The surface that this antibody Fv covered was mostly helical, with aromatic and aliphatic side chains set among polar and basic ones, and with neighbouring loops completing the site. It belonged to a bacterial protein containing a restriction system Mrr-like N-terminal domain.

Target sequence: MNRNDLPNILYDTLDQLGGKADIVSVCKYIWEHYQTQLEHSENLFYTWQYDIRWAATELRKLGKMESAKVSSRGIWKINNRS

Starting binder: VH: QVQLQESGPGLVKPSETLSLTCTVSGFSVSSYNLHWVRQAPGKGLEWLGVISFTGKTYYNTPFTSRLTISVDTSKNQFSLKLSSVTAADTAVYYCARSQAGSGFHWGQGTLVTVSS VL: EIVLTQSPDFQSVTPKEKVTITCRASQSFDDALHWYQQKPDQSPKLLIKHDTILESGIPSRFSGSGSGTDFTLTINSLEAEDAATYYCQQGFMLPITFGQGTKLEIK

Modelled complex:
């Protein structure tokens, strides 16, 4: 696992959590389901709780997450394409 | 009720090791990210480092060679050691907790003076 | 490293007036800007988290706004007890950084 895997992991995590979740819930889910992969990463193992915010920014640039201007603060929500 | 309380010697001699403990209640040290921050008299806040709930540490660049942060889950405590101190290390030292880069909840602070 | 620059460094304010404090970040981010109040000889106290969310127990005269690189703390009707130093803090990336602080005094 490396930093560039986090945007897809974040999207899948939000989807599994019902399409939206607060940041703490996202991080708990990622630790519970990706712990082994994080443990075998280099620097990401030390910084991943912060790098996930970078991943959210990347998803927003791609239109896969709601803009911070639209969503409730502290809540991350994926965009429905339908 | 969430509480964090710093403890340790208020006076440390130059070149020695500054050692502080943060005792917490209302939460487990194993469930949060745990920070140390300091404030020199009349100055701003300076972040020293964090120990993650995973047990991994990240230290601010100026302190990477002198700083150790550790946790004792059996006592619900975490600690700071800063080696080779000088007068520039005189400050109020705060412990704090966070989750995933959220806002800090702070201890009460303890003044540490480095003086001959 | 993200540098946070607050403005003003100092402000002397009349009670019941509106006060604004700005925090400008060297990099753009959202959901990661926190505000603290620190009174003399006290620890910092969380006021606003994630740019705009009022912390439980904080008076509603405090509010946060902004996004990206420009963030604002507003005190809508200043009370005498609000004389303090205010800090912004980013939780977007390590190392954690703070603004230099804004000291408010009452006229």
């Amino acid at each position: 696992m490396n930093r560039n895997d986090l945007p897809n992991i974040l999207y899948d995590t939000l989807d599994q959590l019902g399409g939206k979740a607060d940041i703490v819930s996202v991080c708990k889910y990622i630790w519970e389901h990706y712990q082994t992969q994080l443990e075998h990463s280099e620097n990401l193992f030390y910084t991943w709780q912060y790098d996930i915010r970078w991943a959210a920014t990347e998803l927003r640039k791609l239109g896969k997450m709601e803009s911070a201007k639209v969503s409730s603060r502290g809540i991350w929500k994926i965009n429905n394409r339908s | 009720q969430v509480q964090l309380q710093e403890s340790g010697p208020g006076l440390v001699k130059p070149s020695e090791t500054l050692s502080l403990t943060c005792t917490v209640s209302g939460f487990s040290v194993s469930s949060y990210n745990l920070h140390w921050v300091r404030q020199a008299p009349g100055k701003g806040l300076e972040w020293l480092g964090v120990i993650s709930f995973t047990g991994k540490t990240y230290y601010n660049t100026p302190f990477t060679s002198r700083l150790t942060i550790s946790v004792d889950t059996s006592k619900n405590q975490f600690s700071l050691k800063l080696s080779s101190v000088t007068a520039a290390d005189t400050a109020v030292y705060y412990c704090a907790r966070s989750q995933a880069g959220s806002g800090f909840h702070w201890g009460q602070g303890t003044l540490v003076t480095v003086s001959s | 490293e993200i540098v946070l620059t607050q403005s003003p460094d100092f402000q002397s304010v009349t009670p019941k007036e509106k006060v604004t404090i700005t925090c400008r970040a060297s990099q753009s981010f959202d959901d990661a800007l926190h505000w603290y109040q620190q009174k003399p000889d006290q620890s910092p106290k969380l006021l606003i988290k994630h740019d705009t969310i009022l912390e439980s127990g904080i008076p509603s005269r405090f509010s946060g706004s902004g996004s990206g690189t420009d963030f604002t703390l507003t005190i809508n009707s200043l009370e005498a007890e609000d004389a303090a130093t205010y800090y912004c803090q980013q939780g977007f990336m390590l190392p954690i950084t703070f603004g230099q602080g804004t000291k408010l005094e009452i006229k």

All structures were computed, and all binding outcomes were predicted from them rather than measured. Binder residues carry H: for the heavy chain or L: for the light chain, and target residues have no prefix. Numbering runs sequentially along each chain. Each step was made on the current lead, the best design up to that point.

## Step 1: H:K56→R

The substitution H:K56→R exchanged one basic side chain for another in CDR-H2. The starting binder could not be placed reliably on the target, so the lysine had no assignable contacts. When assessed, the variant was predicted to underperform the current lead. Its placement was also uncertain, leaving no structural explanation.

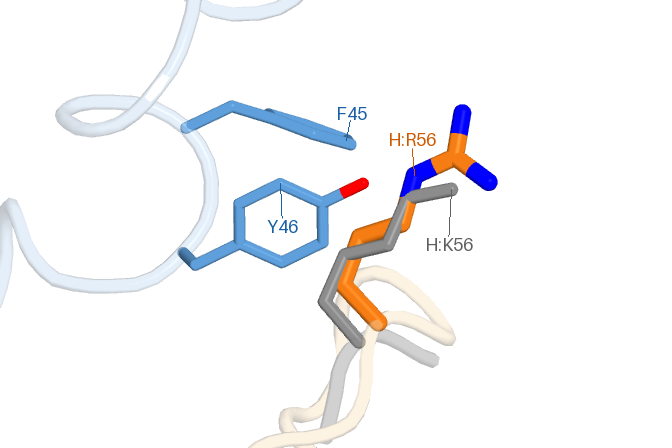
H:K56→R is shown with the old side chain in gray, the new one in orange, and target F45 and Y46 in blue. Dashes in these pictures mark polar contacts in a single prediction; the description keeps to bonds found in a majority of the models.

## Step 2: H:N33→T and L:D51→A

H:N33→T put a branched hydroxyl side chain in CDR-H1, while L:D51→A removed a charge from CDR-L2. Neither original residue had known partners. Predicted binding with the pair worsened. The complex remained ill defined, and the two effects could not be separated.

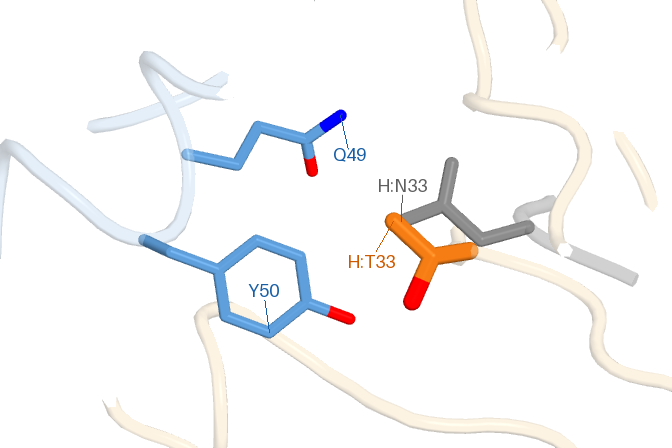
H:N33→T is shown with target Q49 and Y50.

## Step 3: H:K56→R and L:D51→R

H:K56→R was next combined with the charge reversal L:D51→R, again with no dependable starting contacts. Computed affinity decreased relative to the current lead. No trustworthy pose emerged, and since H:K56→R had been unfavorable alone, the reversal could not be singled out.

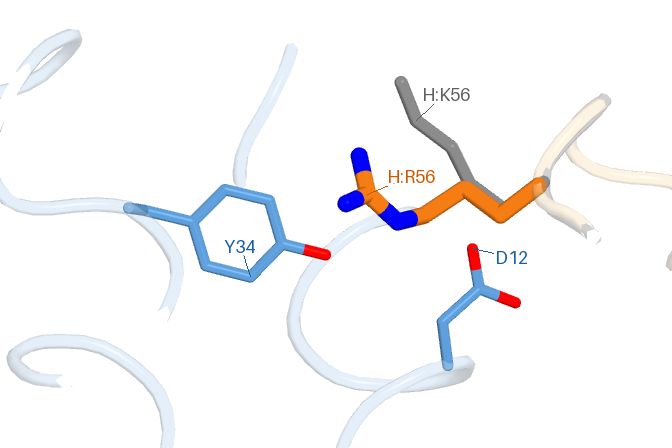
H:K56→R is shown with target D12 and Y34, the old binder laid onto the new pose.

## Step 4: L:G91→L

L:G91→L added a branched hydrophobic side chain at a CDR-L3 glycine whose surroundings were unresolved. The prediction was for weaker binding. The model was too uncertain to say why, and the starting design remained the current lead.

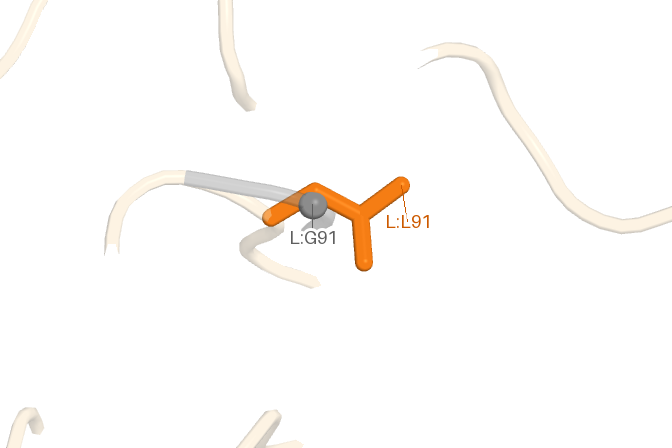
L:G91→L is shown with no target residue near enough to draw.

## Step 5: H:T57→P

H:T57→P replaced a CDR-H2 threonine that likewise had no assignable contacts. Its predicted effect was to strengthen binding greatly, and the variant became the current lead.

The binder now took a well-defined pose, although the proline only grazed target Y46. Proline restricts backbone rotation, so it may have held the loop in a shape that presented its neighbours to the target. A residue can matter while making little contact itself.

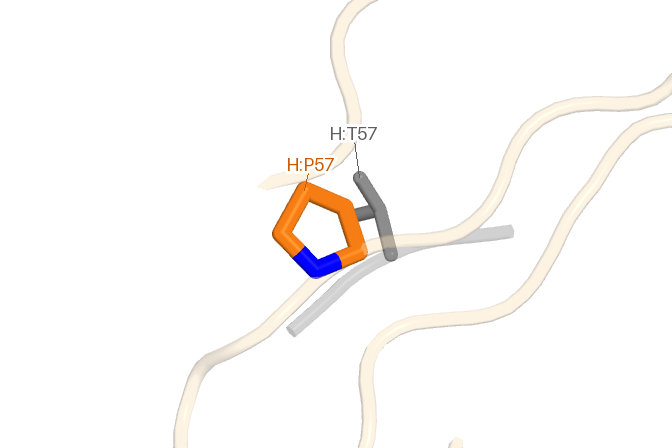
H:T57→P is shown without target residues, none lying close enough to draw.

## Step 6: L:G91→L

L:G91→L was tried again on the proline-bearing lead, where the glycine lightly touched target Y50 and R53. On assessment, the variant was predicted to fall far short of the current lead. The defined pose was lost, perhaps because leucine's branched shape fitted poorly there or disturbed the loop.

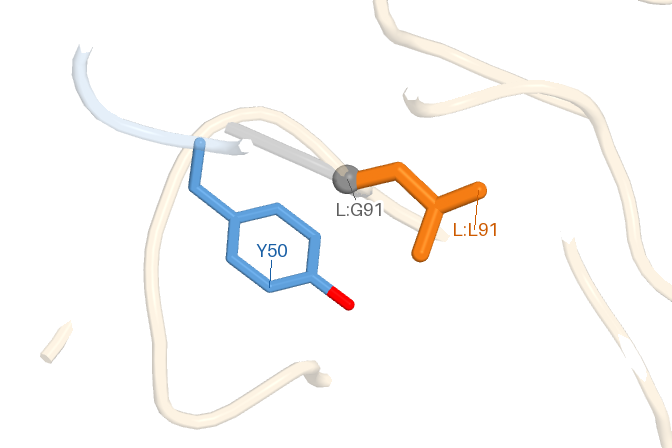
L:G91→L is shown with target Y50.

## Step 7: L:D31→W

L:D31→W replaced a CDR-L1 aspartate that formed a salt bridge with target R60, a hydrogen bond to W76 and a backbone hydrogen bond to R53. Modelled binding with tryptophan worsened sharply, and the binder could no longer be placed reliably. A bulky, neutral indole cannot pair with arginine as a carboxylate does, which probably contributed.

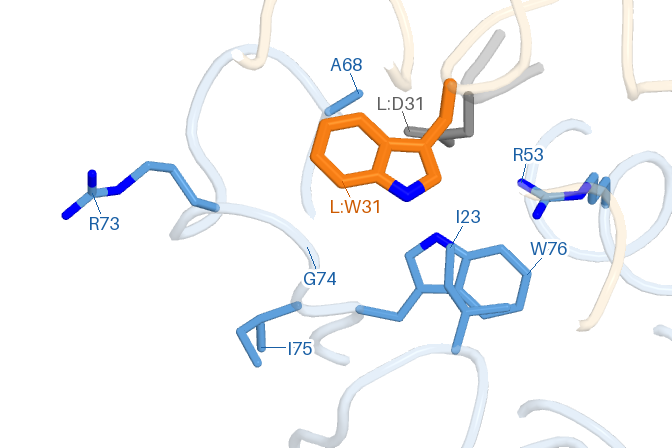
L:D31→W is shown among target residues including I23, R53 and W76.

## Step 8: H:T54→I and H:Y58→L

H:T54→I and H:Y58→L altered CDR-H2, where the threonine rested against target W31 and F45 and the tyrosine against T47. Predicted affinity decreased relative to the current lead.

Isoleucine kept the threonine's partners, but leucine only brushed Y46 and T47. The hydrogen bond from H:S52 to Q49 and the backbone bond from H:G101 to R53 also disappeared. The pair may have shifted how the binder sat, though neither substitution was tested alone.

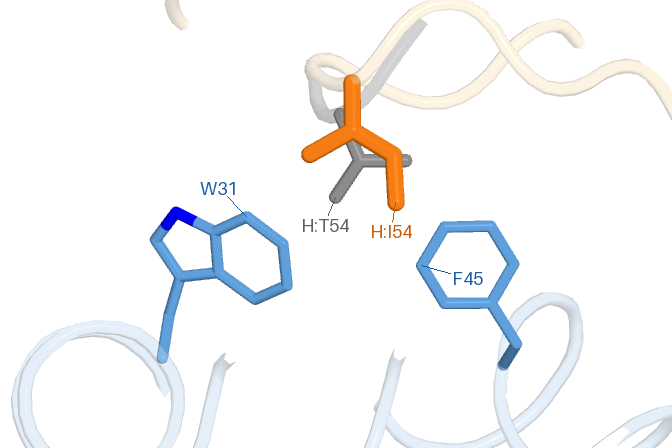
H:T54→I is shown with target W31 and F45.

## Step 9: L:D30→S

L:D30→S removed a CDR-L1 carboxylate that made only glancing contact with target R53 and R60. The prediction was for much weaker binding, and the variant had no dependable pose. Such light contact did not explain so large a change. One possibility was that the aspartate attracted the arginines electrostatically, which requires no tight packing.

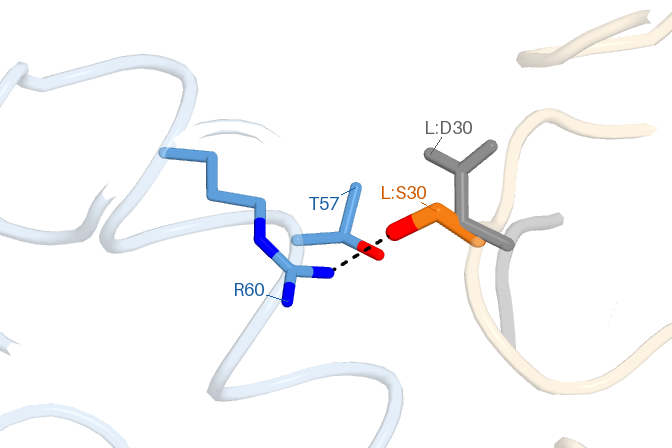
L:D30→S is shown with target T57 and R60.

## Step 10: H:S102→Y and L:F92→W

H:S102→Y enlarged a CDR-H3 serine that skimmed target R53, and L:F92→W enlarged a CDR-L3 ring lying against R53 and W54. Their computed effect was to weaken binding greatly.

The tryptophan kept the same partners, the tyrosine reached I23, and H:F53 gained contact with C27. H:A100 now packed against Q49 and Y50 but lost C27 and its backbone bond to Q49, while H:T54 lost F45. The added bulk seemed to rearrange the interface, so new contacts did not imply a better fit.

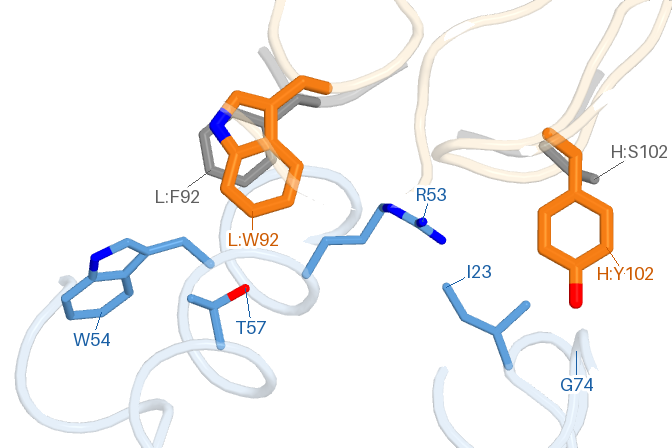
L:F92→W and H:S102→Y are shown with target residues including I23, R53 and W54.

## Step 11: L:L94→I

L:L94→I exchanged isomers at a CDR-L3 position that sat against target T47 and Y50. The assessed variant was predicted to underperform the current lead by a wide margin. Its pose was unreliable, so contacts offered no explanation, but branching closer to the backbone may have spoiled the fit.

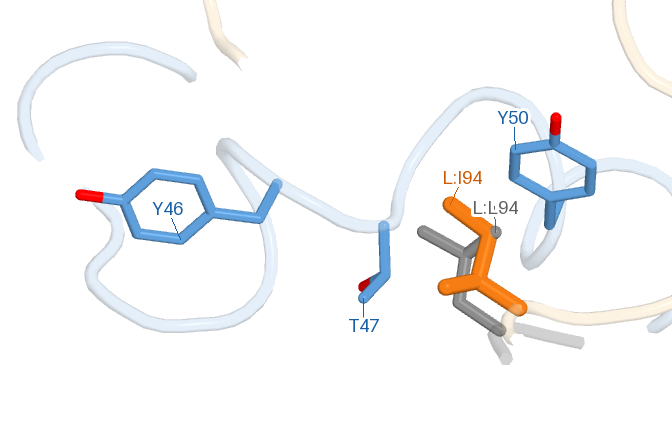
L:L94→I is shown with target Y46, T47 and Y50.

## Step 12: H:S102→M and L:G91→K

H:S102→M and L:G91→K lengthened two small residues. Both had just reached target R53, and the glycine also brushed Y50. Predicted binding with the pair worsened greatly, and no clear pose remained. Lysine near R53 could have been repelled, or methionine could have crowded the site, but the step isolated neither.

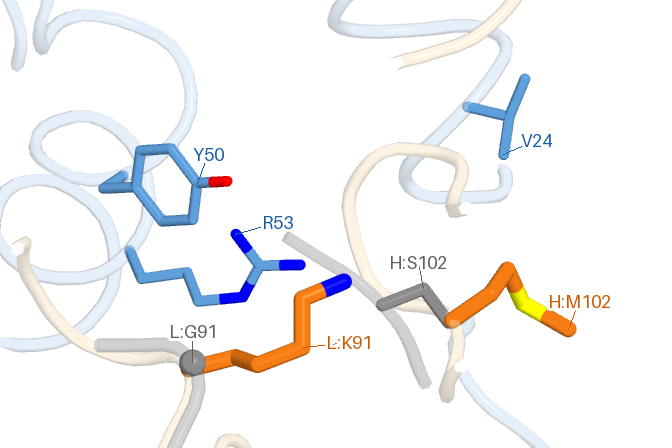
L:G91→K and H:S102→M are shown with target V24, Y50 and R53.

## Step 13: L:I96→L

L:I96→L moved the branch point of a CDR-L3 side chain that leaned on target Y50. Computed affinity increased, and the substitution joined H:T57→P in the current lead.

Leucine still met Y50, and L:D31 gained contact with I23, while H:Y58 left T47 and H:G101 lost its backbone bond to R53. This mixed exchange did not clearly account for the gain. Leucine's shape may simply have suited the Y50 ring better.

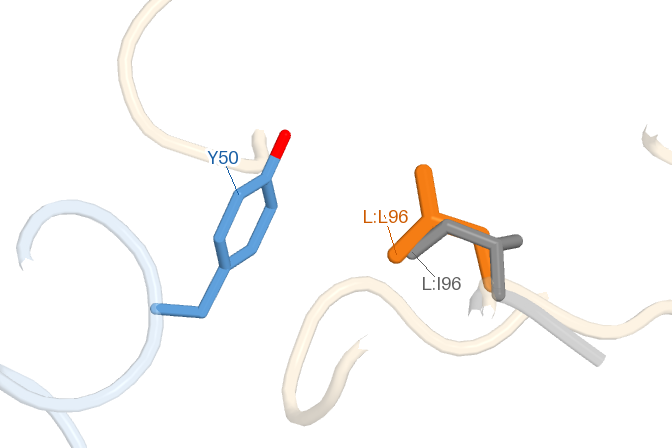
L:I96→L is shown with target Y50.

## Step 14: H:A100→Y and L:G91→M

H:A100→Y replaced a CDR-H3 alanine that touched target V24 and C27 and made backbone hydrogen bonds to Q49 and R53. It came with L:G91→M, at the glycine bordering Y50 and R53. The prediction was for improved binding, and both were carried into the current lead.

The tyrosine packed against V24, C27, K28, W48 and Q49, keeping the backbone bond to R53 but not that to Q49. H:G101 regained its bond to R53, and L:L94 lost T47. Methionine only grazed Y50 and R53; being unbranched and neutral, it may have fitted more easily than leucine or lysine. The ring's broader packing was a plausible source of the gain, but the result belonged to the pair.

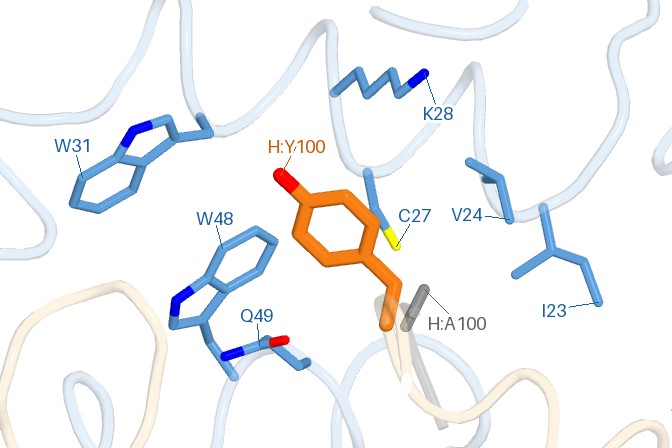
H:A100→Y is shown with target residues including V24, C27, K28, W48 and Q49.

## Step 15: H:F53→W

H:F53→W enlarged a CDR-H2 ring nestled against target W31, W48 and Q49. Its predicted effect was to weaken binding, so the current lead stood. Tryptophan kept those partners, and H:Y100 gained a backbone bond to Q49, but H:S52 lost its hydrogen bond to the same glutamine. The larger ring may have disturbed the polar geometry there.

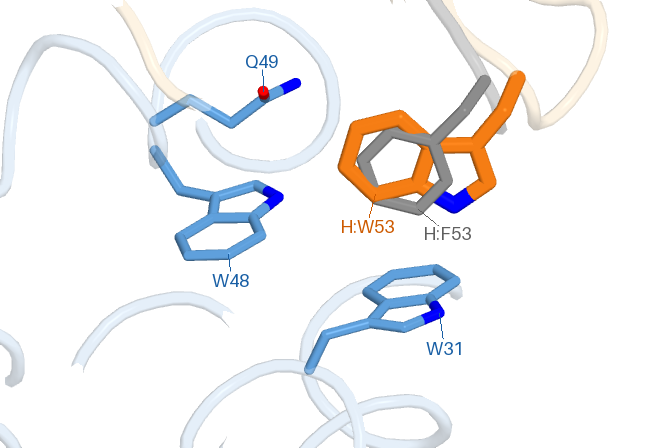
H:F53→W is shown with target W31, W48 and Q49.

## What the predictions favored

The best design came from step 14 and carried H:T57→P, H:A100→Y, L:G91→M and L:I96→L. It had a confidently modelled interface and was predicted to bind far better than the start.

Final binder: VH: QVQLQESGPGLVKPSETLSLTCTVSGFSVSSYNLHWVRQAPGKGLEWLGVISFTGKPYYNTPFTSRLTISVDTSKNQFSLKLSSVTAADTAVYYCARSQYGSGFHWGQGTLVTVSS VL: EIVLTQSPDFQSVTPKEKVTITCRASQSFDDALHWYQQKPDQSPKLLIKHDTILESGIPSRFSGSGSGTDFTLTINSLEAEDAATYYCQQMFMLPLTFGQGTKLEIK

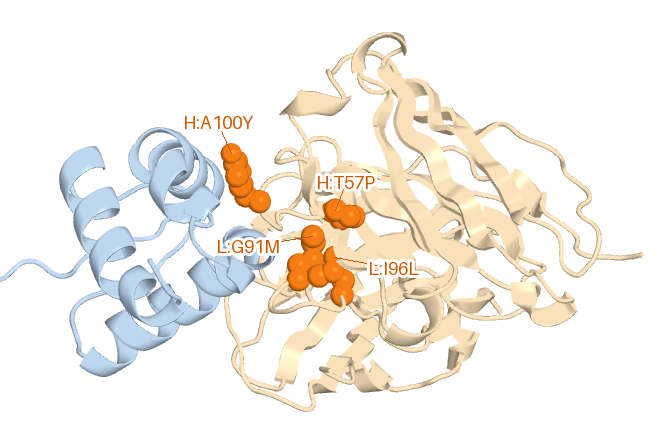
The final complex is shown with the target in pale blue, the binder in pale orange, and side chains that differ from the start as orange spheres.

On the heavy chain, the predictions favored H:P57, probably for loop shape, and aromatic packing by H:F53 against W31 and W48 and by H:Y100 across V24, C27, K28 and W48. The tyrosine was assessed only alongside L:M91. Small polar side chains at H:N33 and H:S52 hydrogen-bonded to Q49, while H:T54 and H:K56 covered F45.

On the light chain, they favored acidic L:D30 and L:D31 near R53 and R60, leucines at L:L94 and L:L96 against Y50, and the L:F92 ring against R53 and W54. Target R53 linked both chains through hydrogen bonds with H:Y100, H:G101, L:D31 and L:H50.

The predictions argued against removing either aspartate, enlarging H:F53, and making L:G91→L or L:L94→I. They also disfavored both pairs that enlarged H:S102, as well as the joint change at H:T54 and H:Y58.